# Side-chain swaps in a minibinder against an ArsR family regulator

The target is an ArsR family transcriptional regulator from Euryarchaeota.

Target sequence: MDKEESLKIRQEWLEKIKKEGKLKDSAKDNRIILTALQNPARREMIKFIGISNKKSLEEVKERFKPDLIQAELNLNILEKALFIKKVEEDGVVFYTITPFGEAYL

Starting binder: MKTIDEIAEVLAKVKKGPTEEDQQQFSQLVFKALREIDEEKAAAGSKLELKEVARNLQQVNELIPSFEQTLEDFAN

Modelled complex:
């Protein structure tokens, strides 16, 4: 996928997220997004989830042992920054990559 | 690193008055720079190469607070 197609897909997704009220284009929102990627463990989580674009909470915890509490905190940070999305299927929580996360990959 | 130079250029535009387009471009370039730095770290085979990776990372980390401060200045 070339650079212009990637930018178009991300832009269209951003417009959708703004309409849903999940991103307000404020200095605070931009800080949250940029700060979330400064941590190398969070970047590794994006790479891990991006391998199949679907990882369970259990899979993430197993991959990032022994820091289980930190893993849950990092997932929450990535979700609030809109890099990953939580999806529940049959009572099991999964994570997928958003266009923000794909731009890092 | 070329991407770091591009980030600095966009930051100079943002300091004159941030637009939504410039803010989006800044974040996209930061994502690209961090990916390139992680790739450089994975490919590094010497202490000299690792020092260059660390220098590039520090440059990106310094540009982010400057961008955040600029946005706060215009929000007030």
């Amino acid at each position: 996928m070339d650079k212009e197609e990637s930018l178009k897909i991300r832009q269209e997704w951003l417009e959708k997220i703004k309409k849903e009220g999940k991103l307000k284009d404020s200095a605070k929102d931009n800080r949250i997004i940029l700060t979330a990627l400064q941590n190398p463990a969070r970047r590794e989580m994006i790479k891990f989830i991006g391998i199949s674009n679907k990882k369970s909470l259990e899979e993430v915890k197993e991959r990032f042992k022994p820091d289980l509490i930190q893993a849950e905190l990092n997932l929450n940070i990535l979700e609030k920054a809109l890099f990953i999305k939580k999806v529940e299927e049959d009572g099991v929580v999964f994570y997928t990559i958003t266009p923000f996360g794909e731009a890092y990959l | 690193m070329k991407t770091i130079d591009e980030i600095a250029e966009v930051l100079a535009k943002v300091k004159k008055g941030p637009t939504e387009e410039d803010q989006q471009q800044f974040s996209q370039l930061v994502f690209k720079a961090l990916r390139e730095i992680d790739e450089e770290k994975a490919a590094a085979g010497s202490k000299l190469e690792l020092k260059e990776v660390a220098r590039n990372l520090q440059q990106v980390n310094e540009l982010i607070p400057s961008f955040e401060q600029t946005l706060e200045d215009f929000a007030n």

All structures and binding effects here are computed, and it would take experiments to confirm them.

## Gln24Asp + Gln28Arg

Both glutamines sit on binder helix 2. Gln24 grazes target Arg10, Leu14 and Lys18, while Gln28 just reaches Arg10. When Gln24Asp + Gln28Arg is introduced, the predicted complex is much tighter.

Asp24 forms a salt bridge with target Arg10 and a hydrogen bond to Gln11. Arg28 lies against target Leu7 and, despite the like charge, Arg10. Elsewhere, binder Phe31 and Leu34 pick up packing. The new charge pair plausibly helps, but the swaps came together and neither can take the credit. Both carry forward.

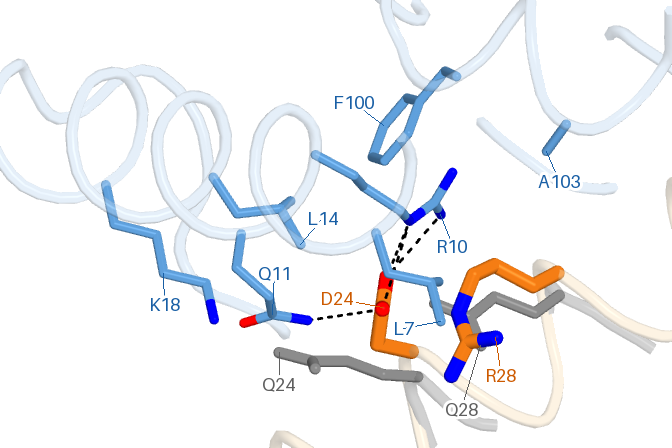
Gln24Asp + Gln28Arg, with old side chains gray, new ones orange, and target residues including Leu7, Arg10 and Gln11 blue. These views use one predicted model apiece and draw its polar contacts as dashes; the text counts only contacts that most of the models share.

## Arg35Asp

Farther along helix 2, Arg35 rests on target Tyr104 and Leu105 and hydrogen-bonds to the Leu105 backbone. Predicted engagement of the target by the Arg35Asp mutant wanes sharply.

No reliable bound arrangement emerges. Leu105 ends the target chain, so aspartate may be bringing a negative charge too near the terminal carboxylate. Arg35 stays.

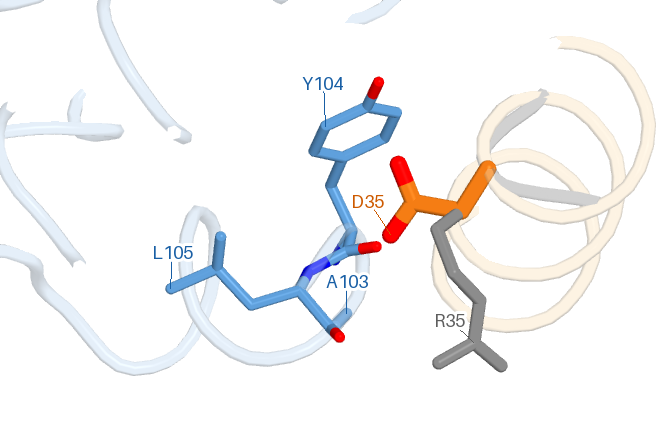
Arg35Asp overlaid on the earlier design's pose, beside target Ala103, Tyr104 and Leu105.

## Ile64Thr

On binder helix 3, Ile64 packs against target Leu34 and Gln38. With Ile64Thr, the modelled complex seems far more loosely bound.

The mutant cannot be placed with confidence. Threonine keeps the branching but is smaller and polar, so it probably covers the target leucine poorly. Ile64 is kept.

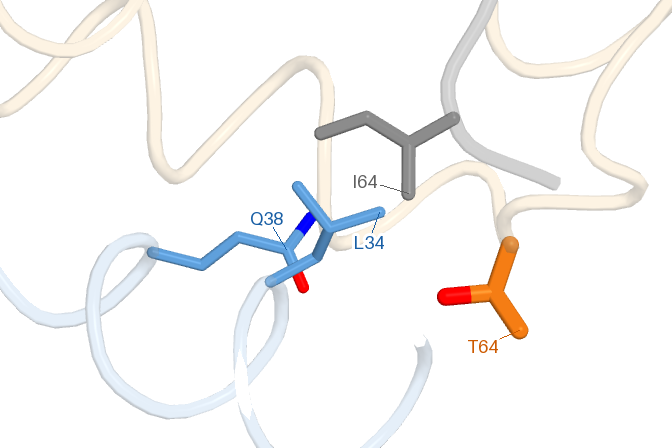
Ile64Thr superimposed on the earlier pose, with target Leu34 and Gln38.

## Arg35Ser

In the best design so far, Arg35 still lies against target Tyr104 and Leu105. When serine replaces it, the complex is predicted to be tighter.

Ser35 hydrogen-bonds to target Lys47, and nearby contacts rearrange. Binder Ser27 meets target Tyr104, binder Arg28 leaves Leu7 and Arg10 for Ala103 and Tyr104, and binder Phe31 loses target Ile33. Arginine's contacts here are evidently dispensable, and a small, neutral residue may let the helix settle without the charge that aspartate brought. Ser35 carries forward.

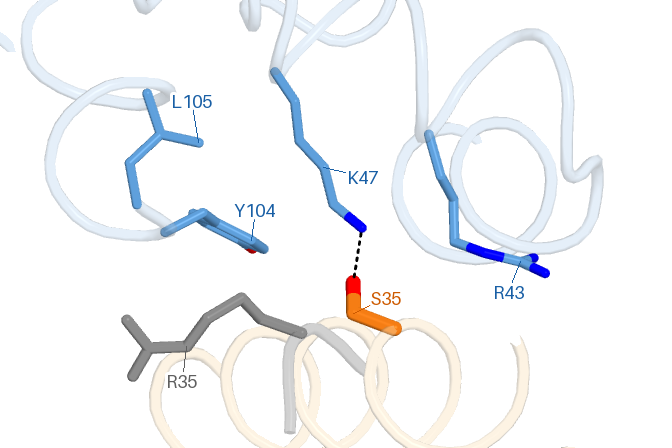
Arg35Ser among target Arg43, Lys47, Tyr104 and Leu105.

## Ala43Lys

Binder Ala43, on helix 2, has no lasting contact with the target. Computed engagement by the Ala43Lys mutant persists essentially unchanged.

Lysine finds no partner either, presumably staying in solvent. Binder Phe31 loses touch with target Leu105 at no apparent cost. The swap is not kept.

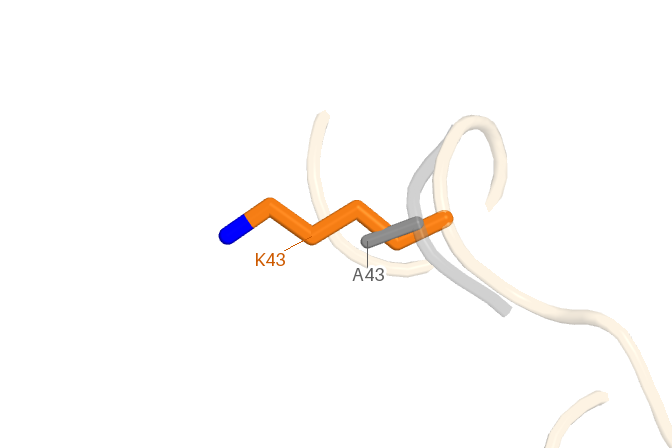
Ala43Lys, with no target residue near enough to draw.

## Phe31Lys

Phe31, midway along binder helix 2, nestles among target Leu37, Arg43, Ile46, Lys47, Tyr104 and Leu105. With Phe31Lys, the predicted complex looks much looser.

There is no trustworthy pose to inspect. The likely trouble is that lysine removes the ring from a largely hydrophobic pocket and puts positive charge beside the target's Arg43 and Lys47. Phe31 stays.

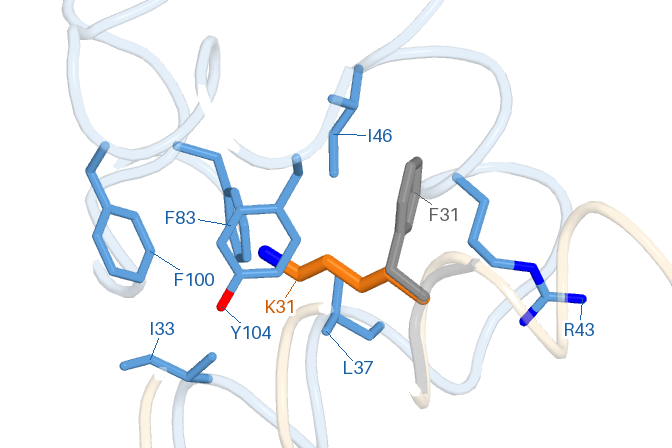
Phe31Lys laid onto the earlier pose, with target residues including Leu37, Arg43, Ile46 and Tyr104.

## Gln25Glu

Gln25 is also on binder helix 2 but makes no consistent target contact. When Gln25Glu is introduced, predicted binding is about the same.

Glutamate likewise stays clear of the target, which probably explains why its charge matters so little. The contact between binder Phe31 and target Leu105 again drops out. Gln25 is retained.

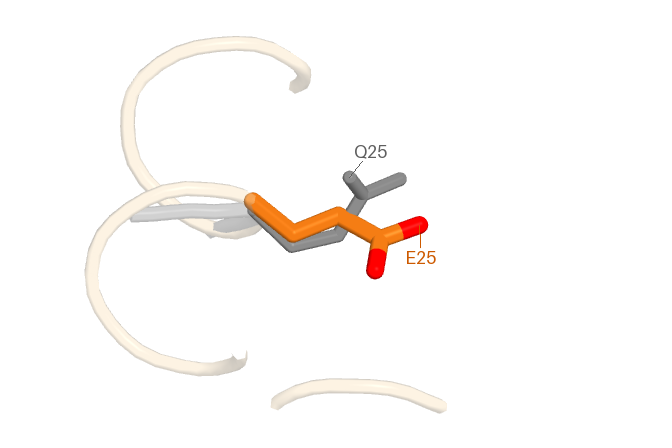
Gln25Glu, with no target residue within drawing range.

## Arg28His

Binder Arg28 now leans on target Ala103 and Tyr104. Modelled engagement by the Arg28His mutant falls steeply.

Histidine keeps Tyr104 but not Ala103, and binder Gln23 loses its hydrogen bond to target Asn30. A short, mostly neutral ring may lack the reach or charge that suits the end of the target chain. Arg28 stays.

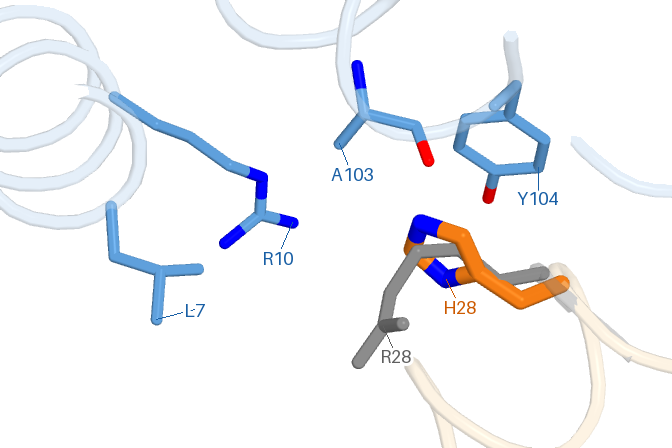
Arg28His near target Leu7, Arg10, Ala103 and Tyr104.

## Arg28Phe

Here phenylalanine replaces the same arginine against target Ala103 and Tyr104. With Arg28Phe, the computed complex seems far more loosely bound.

This ring also touches only Tyr104, and binder Phe31 slips away from target Ile46 and Leu105. Taken with histidine, this suggests that aromatic packing cannot substitute for a long, flexible, positive side chain. Arg28 remains.

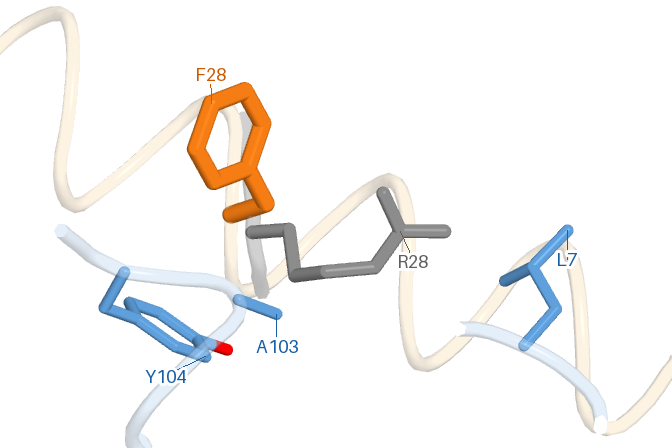
Arg28Phe beside target Leu7, Ala103 and Tyr104.

## Asp38Gln

Asp38, on binder helix 2, forms a salt bridge with target Arg43 while sitting near the like-charged Glu44. When Asp38Gln is introduced, the predicted complex is much weaker.

Its geometry is uncertain, but a neutral amide cannot keep the salt bridge, and that loss probably outweighs any relief from repulsion. Asp38 is kept.

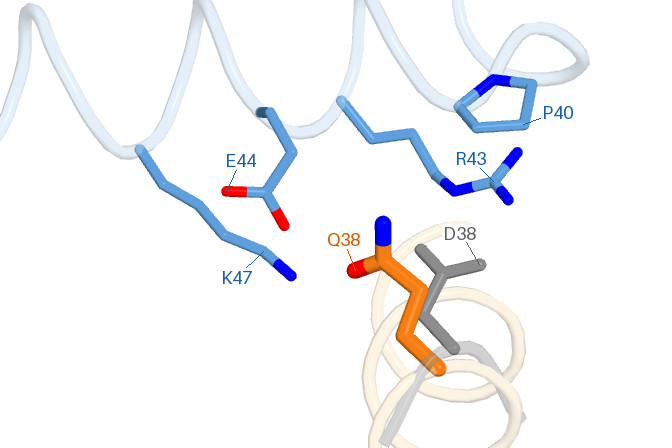
Asp38Gln overlaid on the earlier pose, with target Pro40, Arg43, Glu44 and Lys47.

## Leu34Glu

The binder's own Leu34, a turn from Asp38, lies against target Arg43. Predicted engagement by the Leu34Glu mutant drops sharply.

No convincing pose results. Although glutamate could in principle pair with arginine, this spot seems to need nonpolar packing, and partly burying a carboxylate would be costly. The leucine stays.

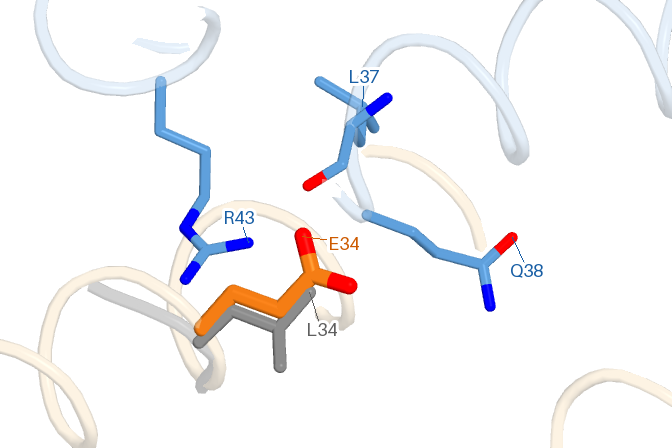
Binder Leu34Glu laid onto the earlier pose, with target Leu37, Gln38 and Arg43.

## Leu34Gln

This swap puts an uncharged amide where binder Leu34 meets target Arg43. With Leu34Gln, the modelled complex seems much more loosely held.

Glutamine touches target Leu37 as well as Arg43, but binder Ile64 loses target Gln38. Since the neutral residue also fares badly, charge alone is unlikely to explain glutamate's result; leucine's hydrophobic surface probably matters. The swap is dropped.

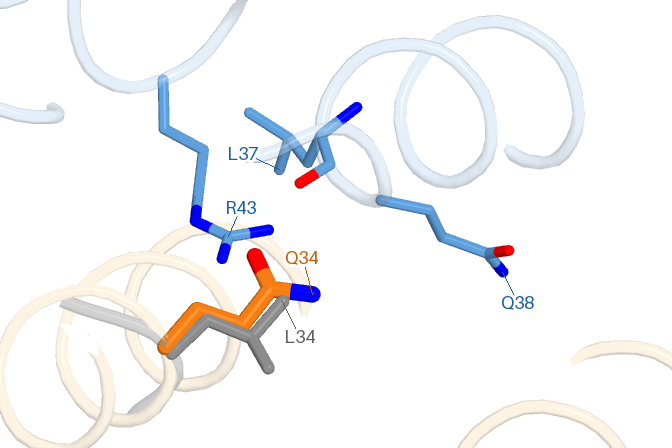
Binder Leu34Gln against target Leu37, Gln38 and Arg43.

## Asp38Glu

Binder Asp38, paired with target Arg43, is lengthened by one methylene. When Asp38Glu is introduced, the complex is predicted to be weaker.

Glutamate keeps the salt bridge and adds packing against target Pro40, so the contacts do not readily explain the decline. It is milder than with glutamine, suggesting that charge matters most and the shorter side chain fits better. Asp38 stays.

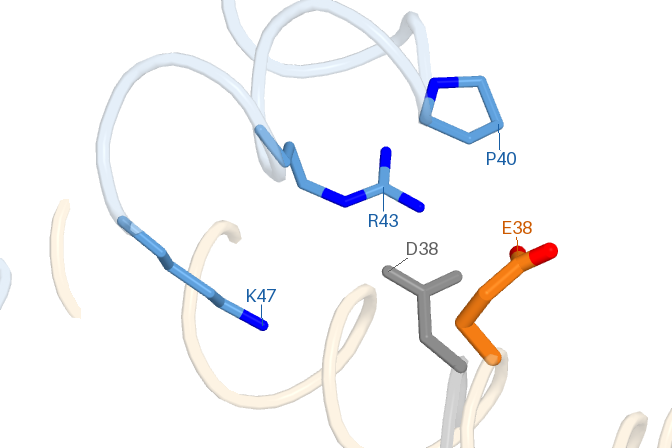
Asp38Glu with target Pro40, Arg43 and Lys47.

## Glu68Leu

On binder helix 3, Glu68 only brushes target Arg31 and Leu34. Predicted engagement by the Glu68Leu mutant intensifies.

Leu68 settles against target Asn30, Arg31 and Leu34. It probably extends the hydrophobic face formed by binder Ile64, Phe67 and Leu71, covering surface that glutamate hardly used. This mutant becomes the best design so far.

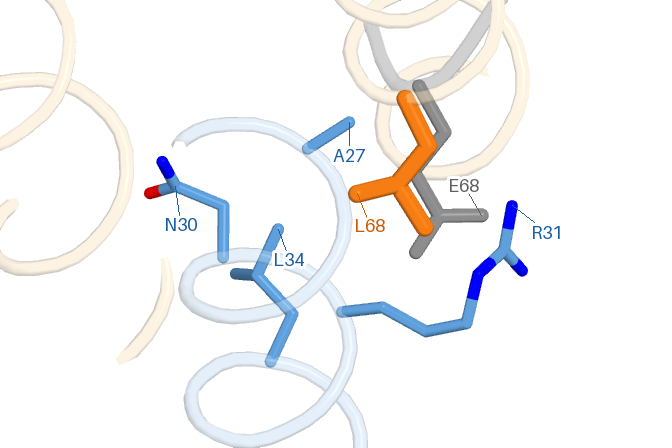
Glu68Leu facing target Ala27, Asn30, Arg31 and Leu34.

## Leu34Ile

Binder Leu34, still against target Arg43, is exchanged for its isomer. With Leu34Ile, the computed complex seems far more loosely bound.

The binder's placement is too uncertain to read contacts from. Hydrophobicity alone is apparently insufficient: isoleucine branches nearer the backbone and may not fill the same space. Leucine is retained.

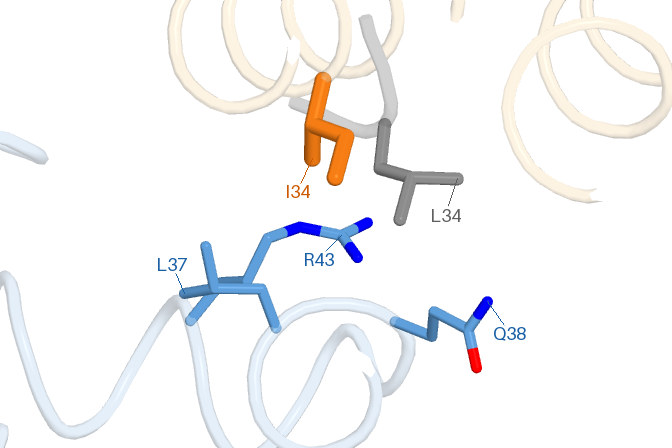
Binder Leu34Ile superimposed on the earlier pose, with target Leu37, Gln38 and Arg43.

## Phe26Met + Leu68Asp

Phe26 on binder helix 2 and Leu68 on helix 3 both touch target Leu34, and Leu68 also meets Asn30 and Arg31. When Phe26Met + Leu68Asp is introduced, the predicted complex is much weaker.

No dependable pose emerges. Losing the ring and adding a charge could each spoil the hydrophobic cover over target Leu34, and their effects cannot be separated. Neither is kept.

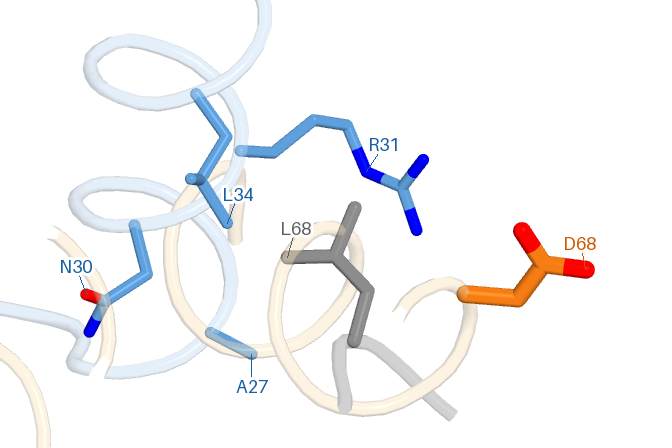
The Leu68Asp swap overlaid on the earlier pose, with target Ala27, Asn30, Arg31 and Leu34.

## The best design and what the target wants

The best design overall carries Gln24Asp + Gln28Arg + Arg35Ser + Glu68Leu and is predicted to bind far better than the start.

Final binder: MKTIDEIAEVLAKVKKGPTEEDQDQFSRLVFKALSEIDEEKAAAGSKLELKEVARNLQQVNELIPSFLQTLEDFAN

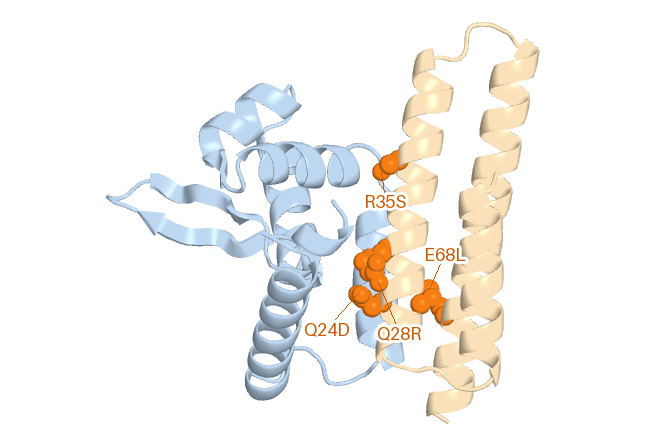
The whole final complex, with the target pale blue, the binder pale orange, and side chains that differ from the start as orange spheres.

The predictions favor a hydrophobic center. Binder Phe31 fills the pocket lined by target Leu37, Ile46 and Tyr104, and binder position 34 prefers leucine's particular shape against target Arg43. Binder Phe26, Val30, Ile64, Phe67 and Leu68 surround the target's Leu34 with nonpolar side chains.

Around that center they favor well-matched polar residues on the binder: Asp38 for target Arg43, a small neutral Ser35 by target Lys47, and a long Arg28 over target Ala103 and Tyr104. Binder Asp24 complements target Arg10, though it was never tested alone.

They disfavor polar or charged replacements in the center, isoleucine at binder position 34, rings at 28, aspartate at 35, and a longer or neutral residue at 38. Adding charge at binder positions 25 or 43, away from the interface, brings no predicted gain.